The nanobody covered a largely helical surface at and near the N-terminus of its target, a nitrate reductase molybdenum cofactor assembly chaperone from Hydrogenothermaceae. That surface is rich in glutamates, with a hydrophobic patch and an exposed lysine alongside them. The structures and binding outcomes described here are computer predictions, not measurements.

Target sequence: MILSEKFELVSLLLRYPDEDIKQVVEKIDLKEIEDEKITKVINYYKETNLFEIQQEYVKSFDLNEKSTLYLTYHKFKDDPKRGNYLSRLVEYYREKGFEFVNNELPDFLPVVLEFVSYIDEETGKKVLQAFSKELNQIYEGLIKTDSKFTPLIEFILETIQEREVKQNG

Starting nanobody: QVQLVESGGGLVQPGGSLRLSCVDSRSDTYYFTSNWYRQAPGKERELVAALRITGRTEYADSVKGRFTISRDNAKNTVYLQMRDLKPEDTAVYYCNLAQSEESPDDPWGQGTQVTVSS

Computed backbone of the complex, before any changes:
């Protein structure tokens, strides 16, 4: 499974689970996934009924602002400047030929991952790296709630190789 | 072995509708991309519609707004709903279901004929 397909799969797994998603995920051959973190979440889907997965999703992303999947919310919250940032992101998608579905915000992590899977790998990693602070905030929020979705954020963070400079003395 | 069976083609008048089906006999199979292609006499095979694992769809400009690709995962069936058919849509339609870009087995069906004629 190539990296762009892994990003597509992680995008699917970070969307609110419905019957169609569960049926798709249940058919995935684990041998084709060469990643332990993605495999953990797929196994969770295979072993868990849909209602319980939906409850875990709501707890992880909808009821906890610290782990919301709306990346610019972590930076701006309710600041009106968020709207300007979102508009620029939509324009960037259009410049790359990515058709954006208007019923979702452009900073929704599953949308960002689908976009990243659509463009070249190096540019896609840089897009995700621009959100590394927000991704780390989501990760910390998921750890605090012991979320079953935590490994998906771990996969993203490991893949983009955070280049954060640690200031030590 | 993988066997893809296209069905639902036929003779139809301009403005008519047809629904093509592509059935994979394997019950535990997933596809990152499900595709419909067509080939008119004397022309190269062209992509008509694609459906990604995420649900994202792509269409050739010539069919956009008239054709809809969909999937029933429980039946391992991919559909192409064709509406407002035109003589230009006359072709053999093929499905192609890909598990991964790196998969060596991108199976093709035998195709189903669609003929749009008054």
């Amino acid at each position: 499974m190539i990296l762009s397909e892994k990003f597509e799969l992680v995008s699917l797994l970070l969307r609110y689970p419905d019957e169609d998603i569960k049926q798709v995920v249940e058919k995935i051959d684990l041998k084709e996934i060469e990643d332990e973190k993605i495999t953990k979440v797929i196994n969770y889907y295979k072993e868990t009924n849909l209602f319980e997965i939906q409850q875990e999703y709501v707890k992880s992303f909808d009821l906890n602002e610290k782990s919301t999947l709306y990346l610019t919310y972590h930076k701006f919250k309710d600041d009106p400047k968020r709207g300007n940032y979102l508009s620029r992101l939509v324009e960037y998608y259009r410049e790359k030929g990515f058709e954006f579905v208007n019923n979702e915000l452009p900073d929704f992590l599953p949308v960002v991952l689908e976009f990243v899977s659509y463009i070249d790998e190096e540019t896609g990693k840089k897009v995700l790296q621009a959100f590394s602070k927000e991704l780390n905030q989501i990760y910390e929020g998921l750890i605090k709630t012991d979320s079953k979705f935590t490994p998906l954020i771990e996969f993203i963070l490991e893949t983009i190789q955070e280049r954060e400079v640690k200031q030590n003395g | 072995q993988v066997q893809l069976v296209e069905s639902g083609g036929g003779l139809v008048q301009p403005g008519g509708s047809l629904r093509l089906s592509c059935v994979d006999s394997r019950s535990d199979t997933y596809y990152f991309t499900s595709n419909w292609y067509r080939q008119a006499p004397g022309k190269e095979r062209e992509l008509v519609a694609a459906l990604r694992i995420t649900g994202r769809t792509e269409y050739a400009d010539s069919v956009k707004g008239r054709f809809t690709i969909s999937r029933d995962n429980a039946k391992n069936t991919v559909y192409l709903q064709m509406r407002d058919l035109k003589p230009e849509d006359t072709a053999v339609y093929y499905c192609n279901l890909a598990q991964s870009e790196e998969s060596p087995d991108d199976p093709w069906g035998q195709g189903t004929q669609v003929t749009v004629s008054s």

Residues are numbered sequentially along each chain, not by an antibody scheme. At the start, the binder's CDR1 reached the target's N-terminal helix and its K27–D29 stretch. CDR2 met target E8, V24, F98 and E114, CDR3 lay beside target I2 and E5, and the framework touched target D20 and K27. Each design was made from the best one so far, called the parent, and compared with it.

## Design 1: E102→K

The CDR3 substitution E102→K left predicted binding about the same. Both glutamate and lysine rested against target I2, so reversing the charge seemed to matter little to this nonpolar contact. The starting nanobody remained the parent.

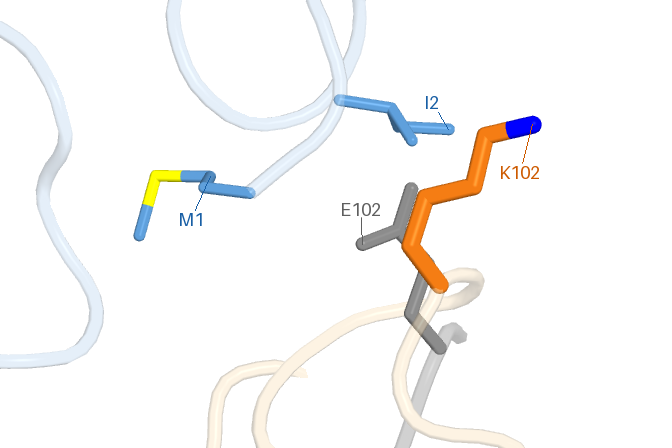
Binder E102→K beside target M1 and I2, with the old side chain gray, the new one orange and the target's residues blue. In every panel, a dashed line is a polar contact in that particular model; the text follows the consensus of the predictions, so the two can differ.

## Design 2: Y30→A and D106→S

Together, Y30→A in CDR1 and D106→S in CDR3 were predicted to improve binding. The tyrosine had lain across target K27, I28 and D29. Alanine gave up D29, reached V24 and formed a backbone-to-backbone hydrogen bond with K27. Elsewhere, binder D28 gained a salt bridge to target K27, binder N73 met V24, and binder S103 hydrogen-bonded to target E32.

Removing the ring may have let CDR1 settle closer. Position 106 had no lasting target contact before or after, but neither substitution was tested alone, so the credit belongs to the pair. Both were carried forward.

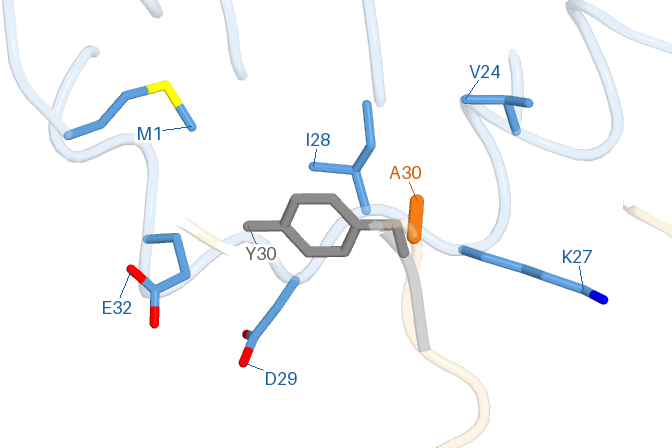
Binder Y30→A with target V24, K27, I28 and D29 among the residues drawn.

## Design 3: E102→R

With E102→R, the nanobody was about as likely to bind as its parent, by the model. The glutamate had touched target M1 and I2 and hydrogen-bonded to the M1 backbone. Arginine kept I2 and traded the M1 contacts for a salt bridge to target E34, apparently an even exchange. It was not kept.

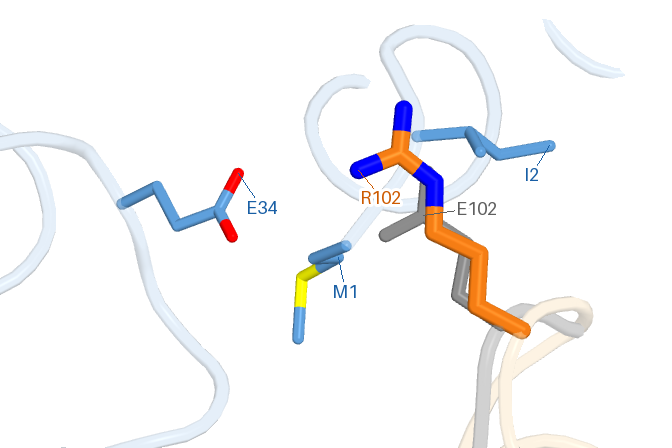
Binder E102→R with target M1, I2 and E34.

## Design 4: T54→R

In CDR2, T54→R was predicted to impair binding. Threonine had sat against target E8 and E114, hydrogen-bonding to E114. Arginine formed salt bridges with both, while binder R56 gained one to E114 and binder A74 gained a backbone hydrogen bond to target K27.

These contacts look favorable and do not explain the result. Possibly the site suits a short side chain, and fitting a long, charged one cost more than the ion pairs returned. Threonine stayed.

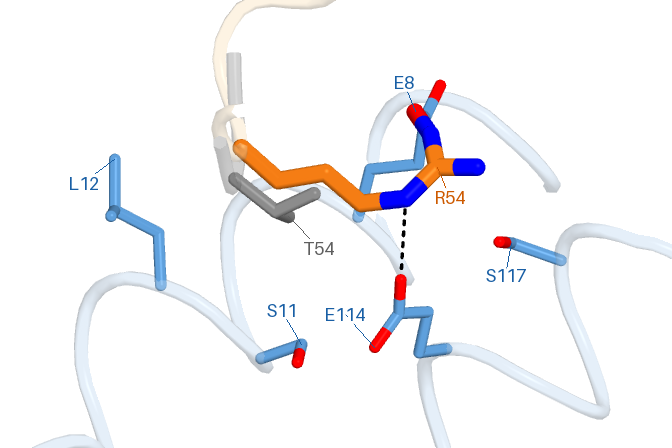
Binder T54→R with target E8, L12 and E114 among the residues drawn.

## Design 5: R52→L

The CDR2 substitution R52→L made the design less likely to bind, by the model. Leucine still touched target E8 but could not replace arginine's salt bridge to it. Nearby, binder T54 moved its hydrogen bond from target E114 to E8. Setting a nonpolar group against a carboxylate, in place of a positive partner, probably accounts for the loss. The substitution was discarded.

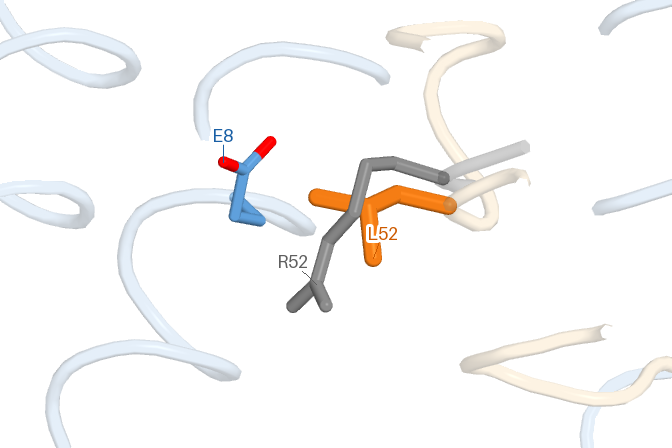
Binder R52→L beside target E8.

## Design 6: R52→K and S100→N

Combining R52→K with S100→N in CDR3 was predicted to impair binding. Although still positive, the lysine only grazed target E8, and the salt bridge disappeared. Serine had hydrogen-bonded to target E5, whereas asparagine bonded to target E32. Binder T54 also lost its hydrogen bond to E114. Weaker engagement of the acidic surface is a plausible cause, but this design could not apportion it between the substitutions. Neither was kept.

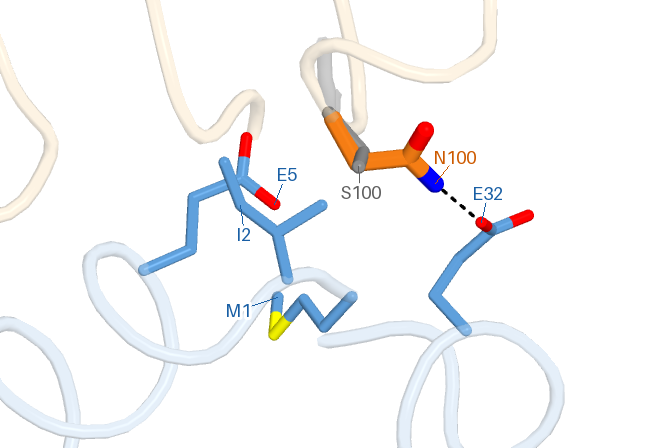
Binder S100→N with target M1, I2, E5 and E32.

## Design 7: I53→S

After I53→S in CDR2, the nanobody was far less likely to bind, by the model. Isoleucine had nestled against target V24 and I28, part of the hydrophobic patch. The serine variant could not be placed reliably on the target, so its contacts are unknown. A small polar side chain presumably could not supply the nonpolar fit that helped anchor the loop. Isoleucine was retained.

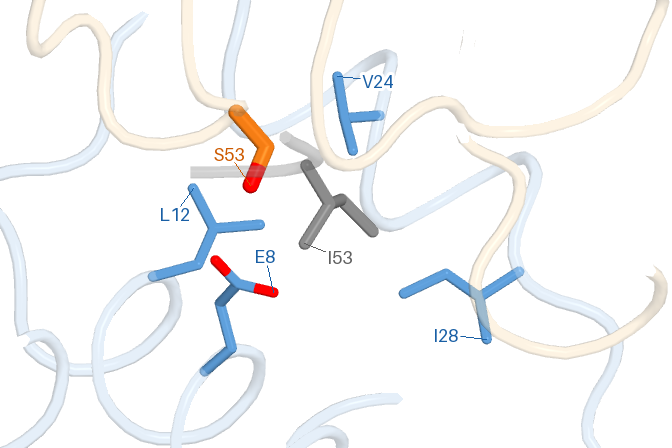
Binder I53→S with target E8, L12, V24 and I28.

## Design 8: E102→Y

Predicted binding was impaired by E102→Y. Tyrosine kept the contact with target I2 but lost those with M1. Binder N73 also left target V24, and binder S103 lost its hydrogen bond to target E32. Arginine had given up M1 without a net penalty, so the likelier problem was a rigid ring that disturbed other contacts and brought no compensating salt bridge. The parent was unchanged.

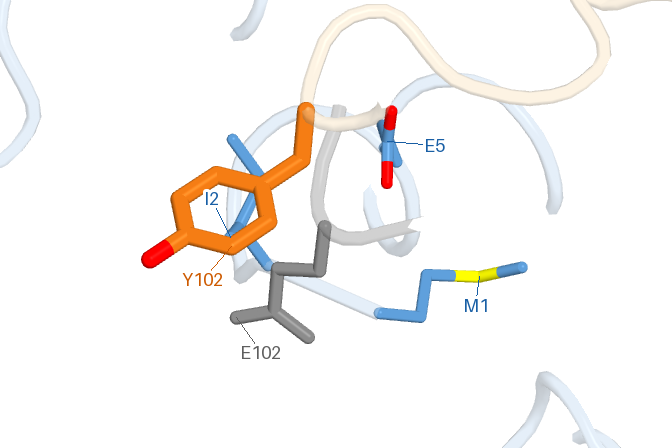
Binder E102→Y with target M1, I2 and E5.

## Design 9: T33→Y

T33→Y, in CDR1, was predicted to improve binding. Threonine had made no persistent contact with the target. The longer tyrosine reached target E5, lying against it and donating a hydrogen bond. Recruiting an idle position apparently outweighed the lost contact between binder E102 and target M1. This design became the parent.

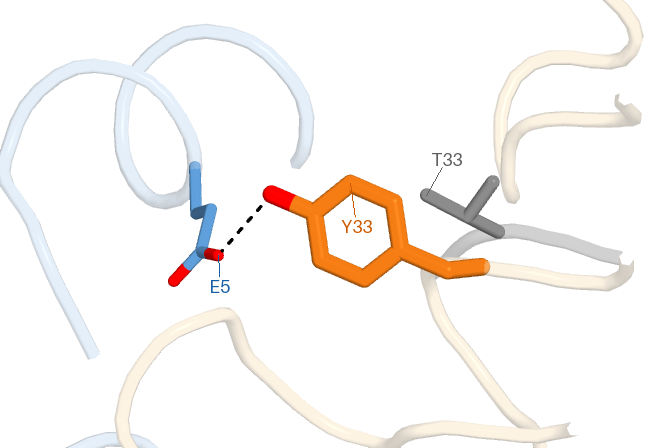
Binder T33→Y beside target E5.

## Design 10: S100→N and S103→Y

The CDR3 pair S100→N and S103→Y made little difference to predicted binding. In this parent, both serines hydrogen-bonded to target E32. Asparagine preserved its bond, while tyrosine simply leaned on E32. Binder T54 gained contact with target E114, but binder Q99 lost E32 and binder E102 lost I2. The gains and losses seemed to balance, and the pair was not adopted.

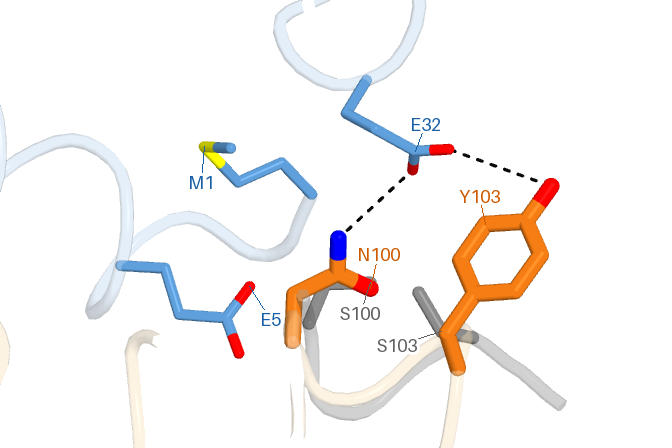
Binder S100→N and S103→Y with target M1, E5 and E32.

## Design 11: I53→Q

I53→Q was predicted to impair binding severely. Where isoleucine had fitted against target V24 and I28, glutamine gave no dependable placement of the binder. Glutamine is much nearer to isoleucine in size than serine is, which suggests that this patch needs nonpolar character as well as volume. The parent stood.

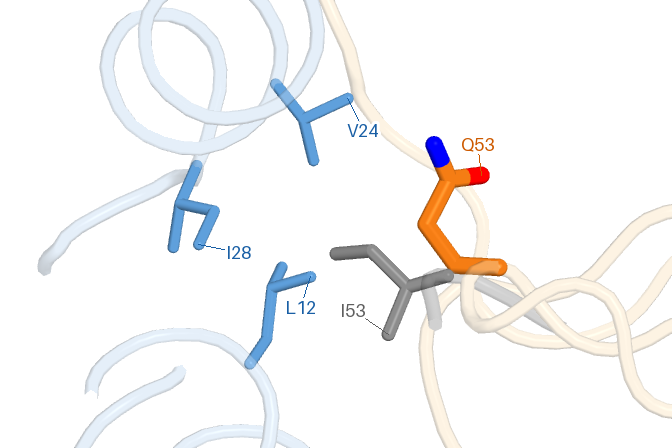
Binder I53→Q with target L12, V24 and I28.

## Design 12: E102→R

Tried on the parent carrying Y33, E102→R again left the predicted likelihood of binding about level. Arginine kept target I2 and lost glutamate's hydrogen bond to the M1 backbone, this time without a salt bridge to E34. Neither polar contact therefore appeared essential. Glutamate stayed.

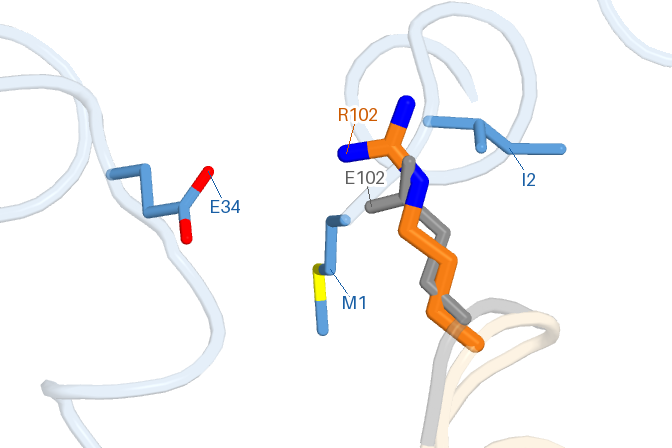
Binder E102→R with target M1, I2 and E34.

## Design 13: T54→Y

The design with T54→Y was less likely to bind, by the model. Threonine had touched target E8 and hydrogen-bonded to E114. Tyrosine instead lay against L12 and E114 without that bond, although binder R56 gained a salt bridge to E114. Taken with the arginine result, this suggests that position 54 accommodates a compact polar residue better than a bulky one. Tyrosine was dropped.

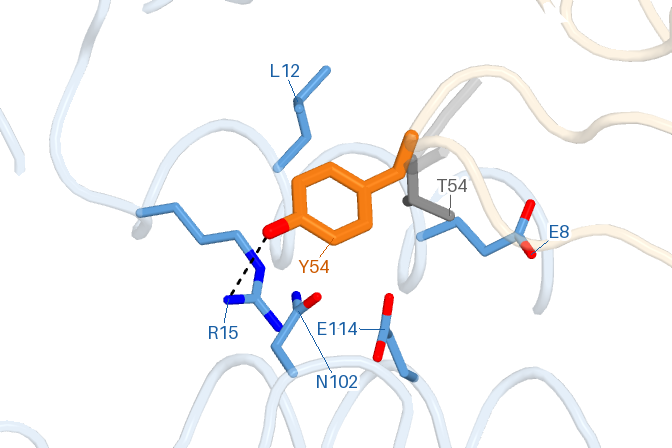
Binder T54→Y with target E8, L12 and E114 among the residues drawn.

## Design 14: Q99→S

Shortening a CDR3 side chain with Q99→S made the nanobody more likely to bind, by the model. Both residues touched target E32, so the local contact does not explain the gain. Elsewhere, binder A30 gained contact with target V24 as binder N73 lost it, binder R56 formed a salt bridge to E114, and binder A74 made a backbone hydrogen bond to target Q23. The smaller residue may have let the whole binder reseat. It was carried forward.

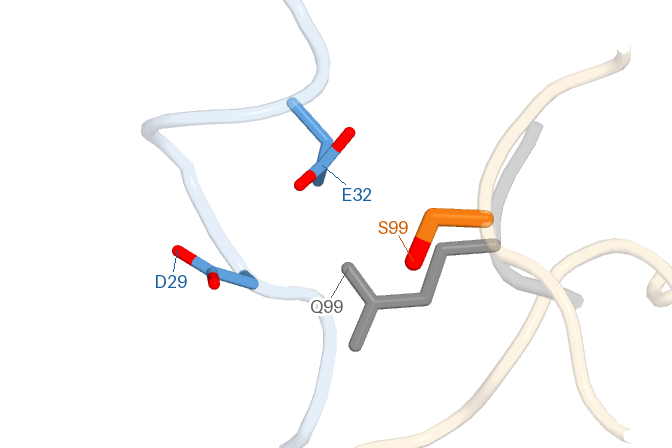
Binder Q99→S with target D29 and E32.

## Design 15: I53→F

With I53→F, the design was much less likely to bind, by the model. Phenylalanine kept target V24 and reached M1, L9 and L12, but lost I28. Binder S100, which in this parent hydrogen-bonded to target E5, lost that bond. Hydrophobicity alone was apparently insufficient, since the broad ring seemed unable to reproduce isoleucine's branched fit. Isoleucine remained.

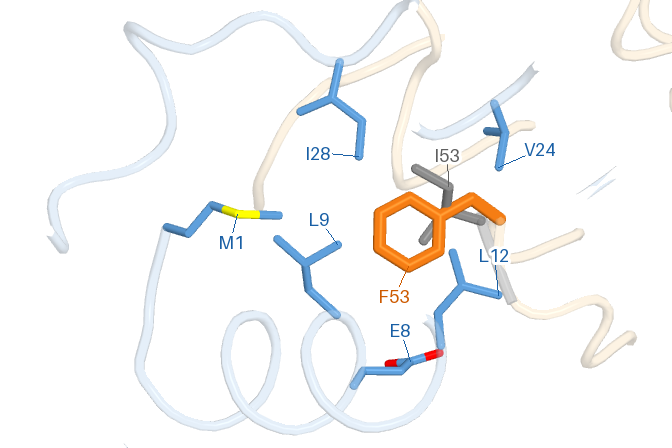
Binder I53→F with target M1, L9, L12, V24 and I28 among the residues drawn.

## Design 16: R52→K

On its own, R52→K left predicted binding essentially unchanged. Like arginine, lysine lay against target E8 and formed a salt bridge with it. Binder T54 lost its hydrogen bond to E8, while binder N73 regained target V24.

Design 6 had a different parent and a second substitution, and its lysine made no such bridge. Across the variants at position 52, keeping the ion pair seemed to matter more than which basic residue supplied it. The parent kept arginine.

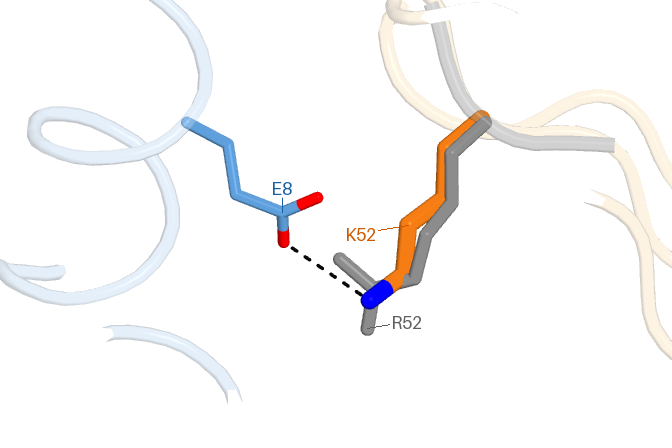
Binder R52→K beside target E8.

## The final design and its target

The best overall was design 14, carrying Y30→A, T33→Y, Q99→S and D106→S. By the model, it was far more likely to bind than the starting nanobody, and its interface was predicted with confidence.

Final nanobody: QVQLVESGGGLVQPGGSLRLSCVDSRSDTAYFYSNWYRQAPGKERELVAALRITGRTEYADSVKGRFTISRDNAKNTVYLQMRDLKPEDTAVYYCNLASSEESPDSPWGQGTQVTVSS

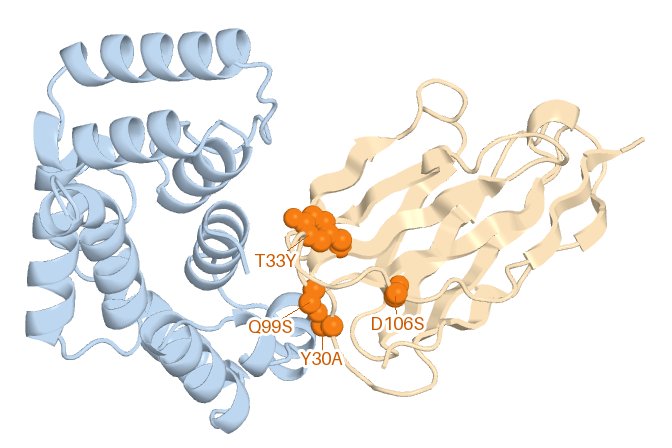
The whole final complex, with the target pale blue, the binder pale orange and the side chains that differ from the start as orange spheres.

The predictions favored, above all, isoleucine at binder position 53 against target V24 and I28. Around that anchor, they favored a basic residue at 52 paired with target E8, a compact threonine at 54, and tyrosine at 33 hydrogen-bonded to target E5. Serine was preferred to glutamine at 99. So was alanine to tyrosine at 30, near target K27, though only tested together with D106→S.

Binder D28, F32, R56, E101 and framework residues N73, A74 and N76 also contributed to the modelled interface but were never varied. Position 102, beside target I2, tolerated either charge.

The predictions argued against polar or aromatic replacements at 53, bulky residues at 54, losing the salt bridge at 52, and tyrosine at 102. Although this surface is acidic, adding positive charge never improved predicted binding, and side-chain fit appeared to be the better guide.